The target was the RteC protein from Prevotella, with the sequence: MIQKDYYLRMIEEFGRALANFMERRHDAARRDREMADLYRQYVGDYTLVRNLSVEETMVYAHDQWADDERIGRLGMLAELLYAEATYCAVPISTLLYDKAYQLYDYVETHGDTYSIDRHKKMEAIRRILKDKG

The starting design was a minibinder of 69 residues: MNPAFEIARGYAERGQVELAMLALRVLMRRSGLFPEEVVREVQSILDRGPTEENLRRAMRIVERALRAQ

Folding the sequences together gives this model.
């Protein structure tokens, strides 16, 4: 069983690592490598996990993460998808935003914590996807 | 060899049958990478269930198709 203090520290470390990534990205190759490193550290192989359907992502999450970690890990994945979508062009950004939204919705529905930040990102995604199509 | 196929191979070598099969499903969705008959055959095998035998069969078909390119 993973201790709660360790898990909460990891979530905080993830938030800082992602914020730093968003501040430091300068060129596409370095940015893509750093994004893949964030995936590997927190949610798994970039090529696999980023490209799973939502249904496949749930299978992956149940196989890879314990019950008490699963919601938080799915939230981290949603944040990574959202972040990448902000610097991708259509149609890739649309696919990433849509998957991020569905994962945010899952986390909101099955988690115990209300998040103003998550709701703001979900609203932002709705606006983005409406304007594009 | 294709990087996505190598991801599937790594999972298979670690005995992670379901993850290896997910990696193959992602690979099969790559537009224009495989003939339709190959995609159908692999998907049919994967749909039979997450066994090491089914995984090995699917991986052999995919590997052969990649080498023929």
């Amino acid at each position: 069983m993973i201790q709660k203090d360790y898990y909460l520290r990891m979530i905080e470390e993830f938030g800082r690592a992602l914020a730093n990534f968003m501040e430091r990205r300068h060129d596409a190759a370095r940015r893509d490598r750093e994004m893949a490193d964030l995936y590997r550290q927190y949610v798994g192989d970039y090529t696999l996990v980023r490209n799973l359907s939502v249904e496949e992502t749930m299978v992956y999450a149940h196989d890879q993460w314990a019950d008490d970690e699963r919601i938080g890990r799915l939230g981290m994945l949603a944040e990574l998808l959202y972040a990448e979508a902000t610097y991708c062009a259509v149609p890739i950004s649309t696919l990433l935003y849509d998957k991020a939204y569905q994962l945010y919705d899952y986390v909101e529905t099955h988690g115990d914590t209300y998040s103003i930040d998550r709701h703001k990102k979900m609203e932002a995604i709705r606006r983005i996807l409406k304007d594009k199509g | 060899m294709n990087p996505a196929f190598e991801i599937a191979r790594g999972y298979a070598e670690r005995g992670q049958v379901e993850l290896a099969m997910l990696a193959l499903r992602v690979l099969m969705r790559r537009s224009g990478l495989f003939p339709e008959e190959v995609v159908r055959e692999v998907q049919s095998i994967l749909d039979r269930g997450p066994t090491e035998e089914n995984l090995r069969r699917a991986m052999r078909i995919v590997e052969r198709a990649l080498r023929a390119q």

All structures and effects on binding described here were predicted by computation, and none was measured in the laboratory.

The first step swapped E to F at position 18, in the binder's second helix, where the glutamate lay close to the like charge of target D63. The swap was expected to leave binding about the same, and the starting design remained the reference, the best design so far. The phenylalanine packed against target V59, but trading a likely repulsion for this nonpolar contact apparently brought no net benefit.

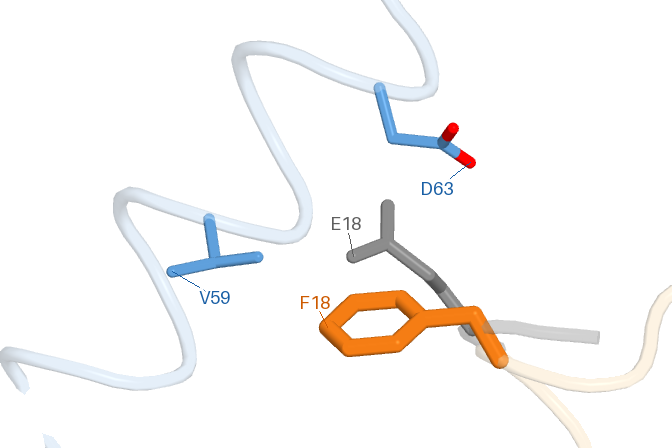
E to F at binder position 18, with the old side chain in gray, the new one in orange and target V59 and D63 in blue. Throughout, dashed lines are the polar contacts of just the one model drawn; a bond that most other predictions lack is treated as absent in the text.

The next step swapped L to N at neighboring position 19, whose leucine rested against target Y60. This was expected to hurt binding greatly, and it was not kept. The variant could not be placed on the target with confidence, possibly because a small polar amide was a poor substitute for leucine against an aromatic ring.

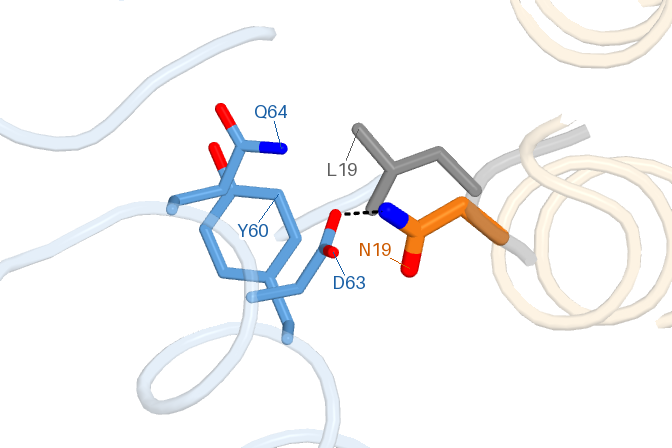
L to N at binder position 19, with target Y60, D63 and Q64.

Three swaps were then made together: E to R at position 18, A to P at position 23 and V to A at position 26. In the reference, the glutamate sat near target D63, the alanine only grazed target L48, and the valine packed against target N51 and L52. The combination was expected to help, and it became the reference.

The arginine packed against target V59 and D63, forming a salt bridge with D63 and a hydrogen bond to target H62. The proline rested on target L48, while the new alanine had no lasting contact. Elsewhere, binder L19 gained contact with target D63, and binder I7 and Y11 lost theirs with target T47 and L48, respectively. Turning a repulsion into an attraction was a plausible source of the gain, although this step isolated none of the swaps.

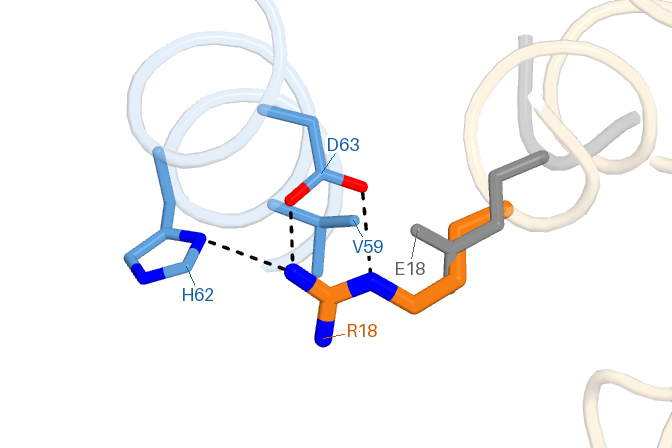
E to R at binder position 18, with target V59, H62 and D63.

An R to F swap at position 18 followed, replacing the arginine that engaged target V59, H62 and D63. It was expected to hurt severely and was set aside. No reliable binding arrangement emerged. Phenylalanine had been about as good as glutamate here, so the loss suggested that arginine supplied something both lacked, probably its positive charge and hydrogen-bond donors.

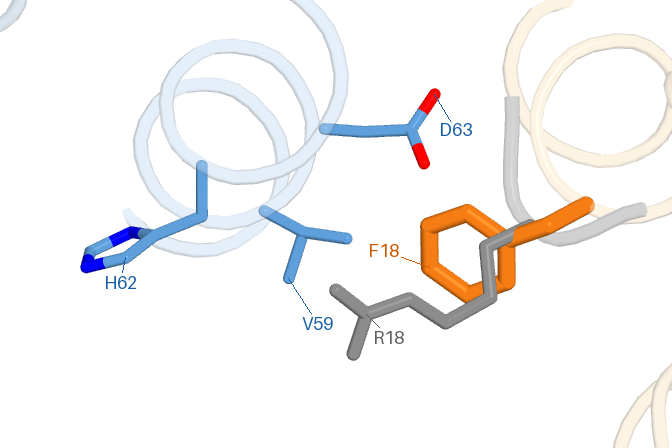
R to F at binder position 18, beside target V59, H62 and D63.

The fifth step swapped L to V at position 22, where the leucine lay among target L52, E56 and Y60. The change was expected to hurt badly, leaving the reference as it was. The variant's position on the target was uncertain. Valine, being shorter and branched close to the backbone, may have been unable to fill the same space.

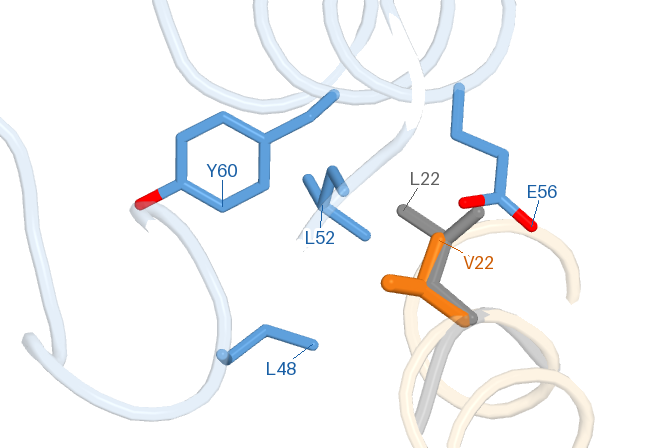
L to V at binder position 22, overlaid on the earlier design's pose, with target L48, L52, E56 and Y60.

The following step combined L to I at position 19, L to D at position 22 and P to Q at position 23. On the target, the first of the old residues touched Y60 and D63, the second L52, E56 and Y60, and the third L48. Together the swaps were expected to hurt greatly, and none was retained. No dependable complex was predicted. An aspartate in a largely nonpolar site beside target E56 was a likely liability, but its share could not be separated.

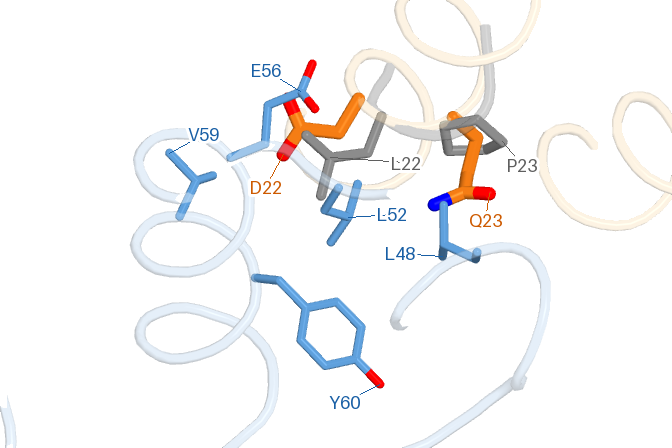
L to D at binder position 22 and P to Q at 23, overlaid on the earlier design's pose, with target L48, L52, E56 and Y60.

Next came L to D at position 19 alone, removing the leucine that lay against target Y60 and D63. This was expected to do serious harm to binding, and the leucine stayed. The variant had no well-defined placement. Aspartate probably gave up the packing against the tyrosine while bringing a negative charge near that of D63.

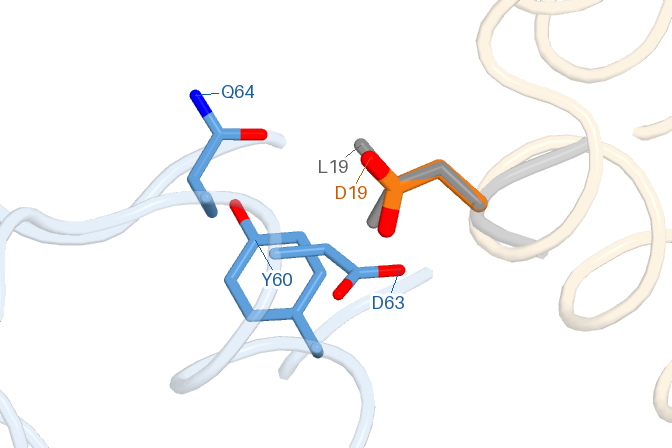
L to D at binder position 19, overlaid on the earlier design's pose, with target Y60, D63 and Q64.

The eighth step swapped A to L at position 4, in the binder's first helix, where the alanine had no consistent contact with the target. The swap was expected to help and was carried into a new reference. The leucine packed against target T47 and L48, suggesting that its longer side chain reached a nonpolar surface that alanine could not.

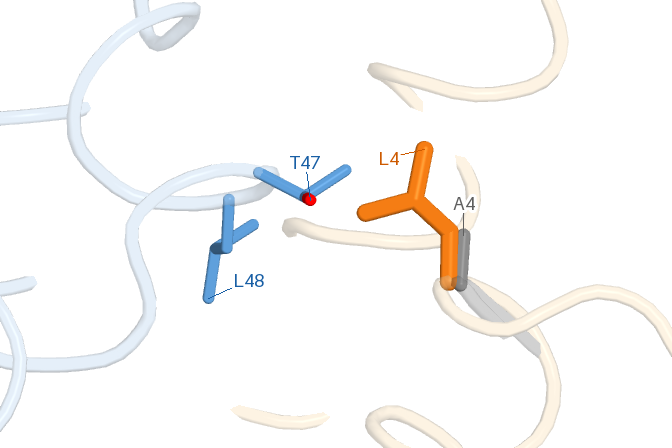
A to L at binder position 4, with target T47 and L48.

That design then received I to H at position 7, R to L at position 18 and L to I at position 22. The old isoleucine touched target D45 and L48, the arginine met target V59 and paired with D63, and the leucine contacted target L52, E56 and Y60. The set was expected to hurt severely and was discarded. With no trustworthy structure of the complex, the cause remained open, though the loss of the charge pair and the altered shape at position 22 were both candidates.

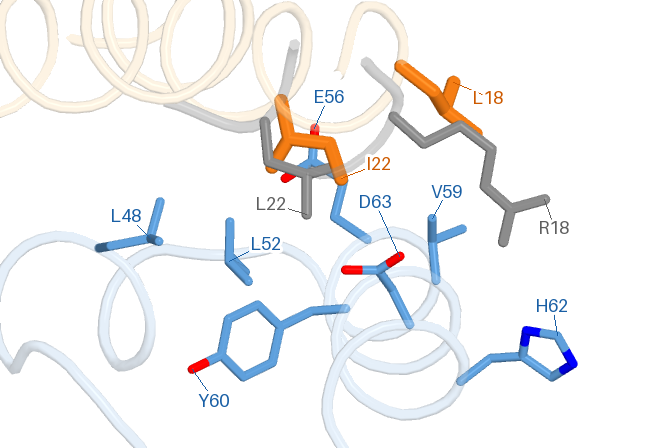
L to I at binder position 22 and R to L at 18, with target residues including L52, E56, V59, Y60 and D63.

Another step joined I to V at position 7, L to M at position 22 and R to M at position 29. The isoleucine lay against target D45 and L48, and the leucine against target L52, E56 and Y60. The arginine formed a hydrogen bond to the backbone of target N51 and a salt bridge with E56. These swaps were expected to hurt greatly, so the reference stood. The binding geometry was unresolved. Methionine could not reproduce the arginine's polar interactions, but the other swaps may also have mattered.

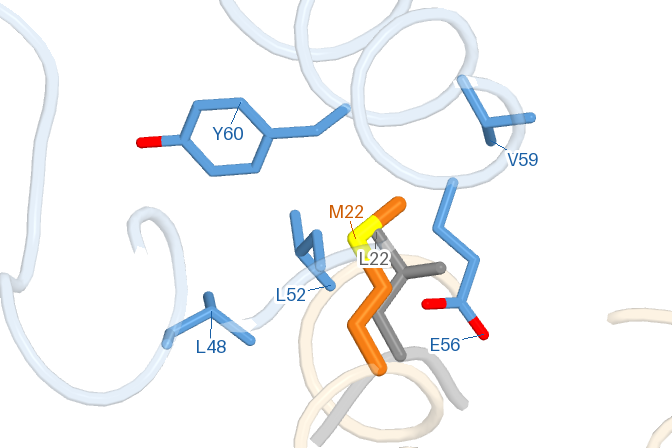
L to M at binder position 22, with target L48, L52, E56, V59 and Y60.

The eleventh step swapped L to H at position 4, where the leucine covered target T47 and L48. Histidine was expected to hurt badly and was not adopted. The variant could not be positioned reliably. A polar ring perhaps suited this patch poorly, although lost packing alone hardly explained so large an effect, since alanine had been tolerated.

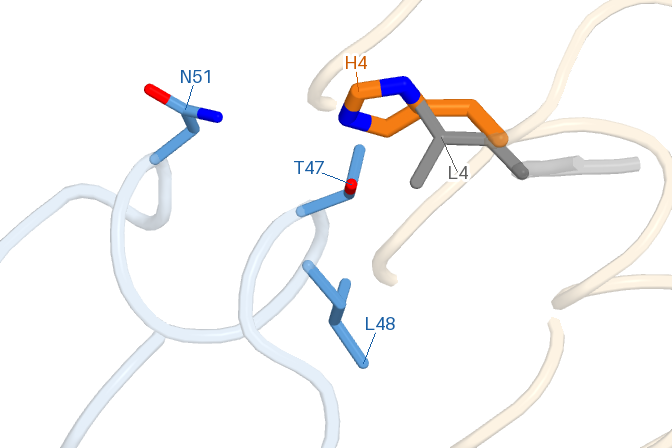
L to H at binder position 4, with target T47, L48 and N51.

An L to N swap at position 22 then replaced the side chain nestled among target L52, E56 and Y60. It was expected to hurt severely, and the reference was unchanged. No convincing bound arrangement was found. Asparagine resembles leucine in outline, but burying its amide without suitable hydrogen-bond partners would probably have been costly.

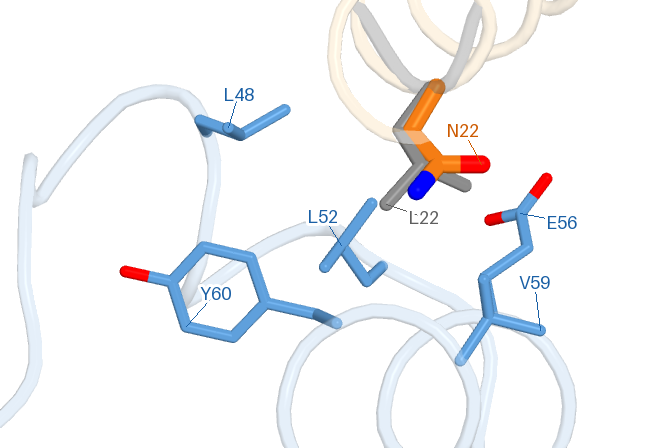
L to N at binder position 22, overlaid on the earlier design's pose, with target L48, L52, E56, V59 and Y60.

The next variant carried I to V at position 7, R to H at position 18 and L to Q at position 19. On the target, the isoleucine had touched D45 and L48, the arginine V59 and D63, and the leucine Y60 and D63. The combination was expected to hurt greatly and was dropped. Its contacts could not be established. A shorter, mostly neutral histidine and a polar glutamine may have weakened adjacent parts of the interface, but no swap could be singled out.

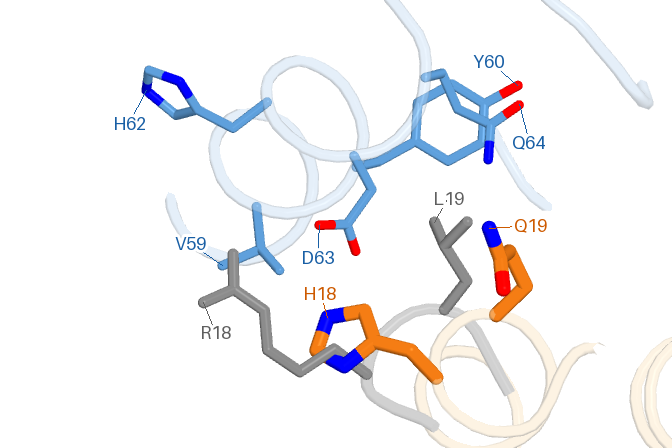
R to H at binder position 18 and L to Q at 19, with target V59, Y60, H62, D63 and Q64.

The fourteenth step swapped R to T at position 29, whose arginine bonded to the backbone of target N51 and paired with target E56. This was expected to hurt, though less drastically than the preceding losses, and the arginine was retained. The threonine made no persistent contact with the target, presumably because it was too short to reach N51 and had no charge to offer E56.

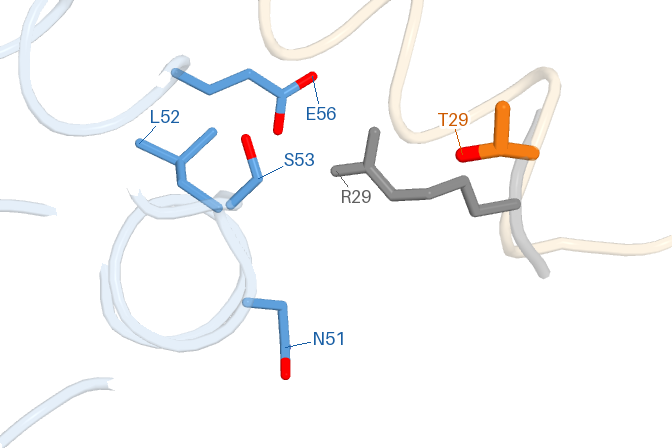
R to T at binder position 29, with target N51, L52, S53 and E56.

The swaps L to M at position 4, R to Q at position 18 and L to Y at position 22 were then made together. The old residues met the target at T47 and L48, at V59 and D63, and at L52, E56 and Y60, respectively. The set was expected to hurt badly and went no further. The predicted complex was too uncertain to interpret, although glutamine lacked the charge for a salt bridge and tyrosine may have been too bulky for its site.

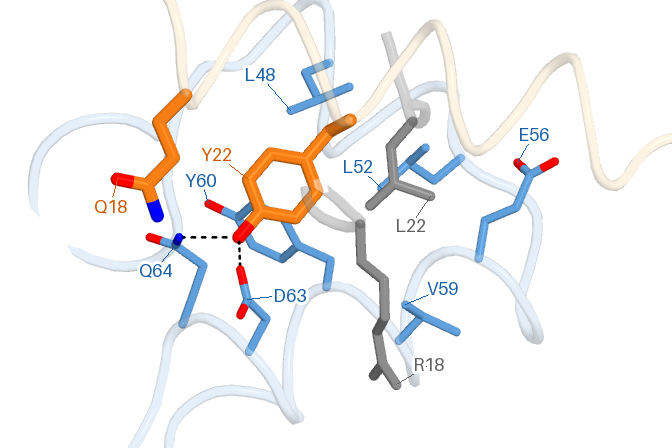
L to Y at binder position 22 and R to Q at 18, with target residues including L52, E56, V59, Y60 and D63.

The sixteenth step swapped A to V at position 26, restoring the starting residue where alanine had no stable target contact. It was expected to help greatly, and the variant became the reference. The valine packed against target N51, probably filling a gap left by the smaller side chain. This suggested that the third step had helped in spite of its swap at this position.

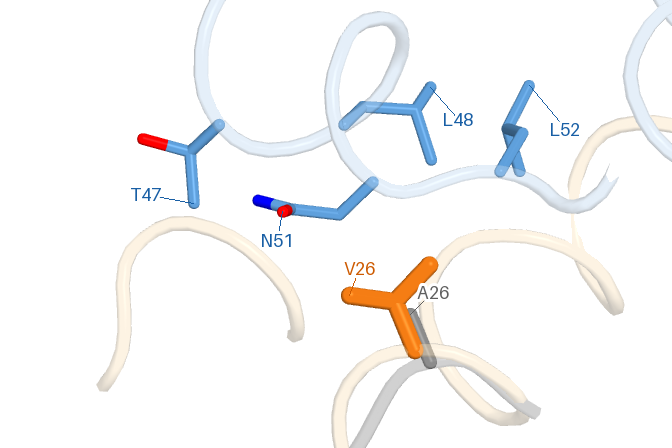
A to V at binder position 26, with target T47, L48, N51 and L52.

From this reference, L to Y at position 19 replaced the leucine lying on target Y60 and D63. The swap was expected to hurt severely and was not kept. The tyrosine still packed against both residues and added a hydrogen bond to target Q64. However, binder Y11 lost the hydrogen bond it made to Q64 in the reference, and binder R18 lost its bond to target H62. The larger ring seemed to have gained its contact at its neighbors' expense.

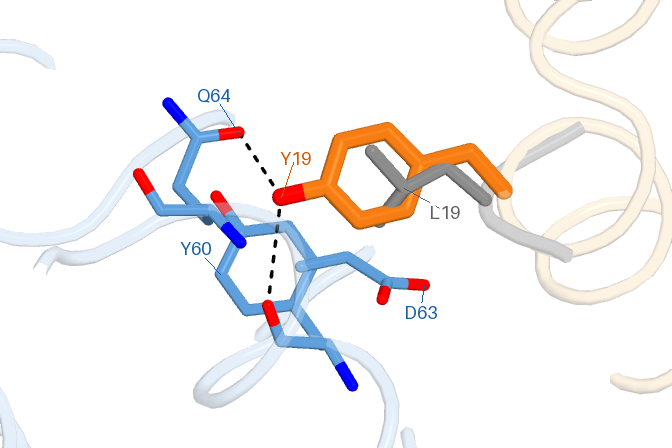
L to Y at binder position 19, with target Y60, D63 and Q64.

The swap L to I at position 22 was then made alone, at the site bounded by target L52, E56 and Y60. It was expected to hurt greatly, so leucine remained. The isoleucine touched target E56 and V59 but no longer L52 or Y60, and binder R18 lost its hydrogen bond to target H62 and its salt bridge with D63. Because leucine and isoleucine are isomers, the result pointed to a requirement for shape as well as nonpolar character.

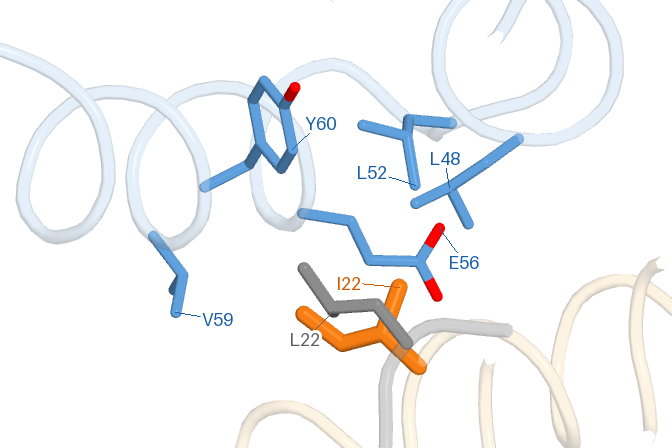
L to I at binder position 22, with target L48, L52, E56, V59 and Y60.

The nineteenth step combined L to F at position 19, R to L at position 25 and V to A at position 26. The old leucine packed against target Y60 and D63, the arginine only brushed target E56, and the valine rested on target N51. These swaps were expected to hurt badly, and the reference held. No clear binding mode emerged. Alanine had already fared much worse than valine at position 26, and a ring at position 19 may have added to the cost.

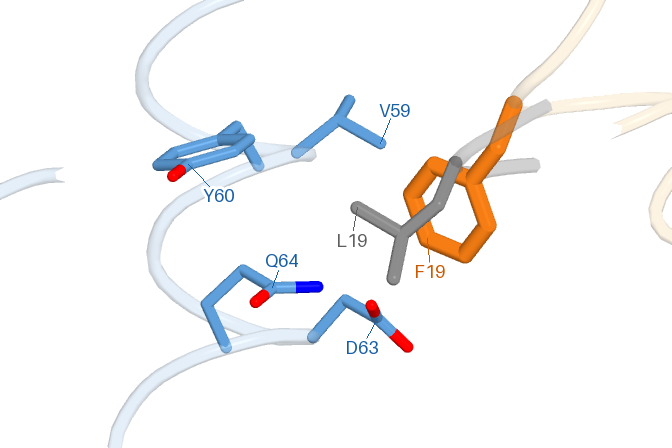
L to F at binder position 19, with target V59, Y60, D63 and Q64.

The best design overall came from the sixteenth step. It differed from the start by A to L at position 4, E to R at position 18 and A to P at position 23, and it was predicted to bind far better, with a confidently modelled interface.

Its sequence was: MNPLFEIARGYAERGQVRLAMLPLRVLMRRSGLFPEEVVREVQSILDRGPTEENLRRAMRIVERALRAQ

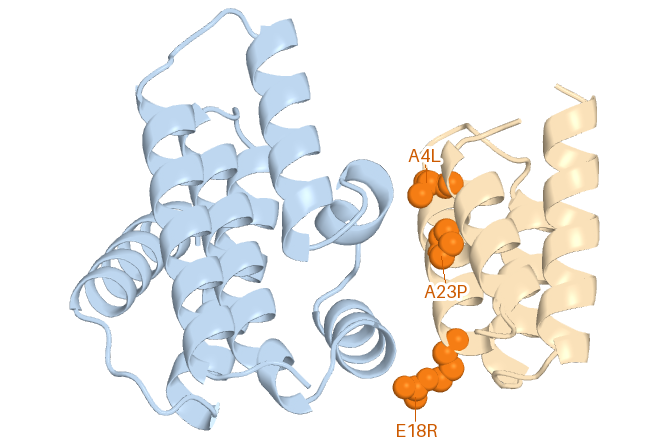
The whole final complex, with the target in pale blue, the binder in pale orange and the side chains that differ from the start as orange spheres.

Taken together, the predictions favored a closely fitted nonpolar center on the binder's second helix, flanked by positive charges. The center was formed by binder L19, against target Y60 and D63, and binder L22, against target L52, E56 and Y60. Valine at position 26 extended the packing to target N51. On either side, binder R18 paired with target D63 and bonded to H62, while binder R29 paired with target E56 and bonded to the backbone of N51. On the first helix, leucine was preferred at position 4, over target T47 and L48. Binder I7 touched target D45 and L48, binder Y11 bonded to target Q64 and binder P23 rested on target L48, but none of these positions was varied alone, so their preferences remained unsettled.

The predictions disfavored polar or acidic side chains in place of the central leucines, histidine at position 4, alanine at position 26 and uncharged replacements for binder R18 or R29. Nonpolar surface alone was not enough: valine and isoleucine at position 22 and the bulkier tyrosine at position 19 were all expected to bind far less well than leucine.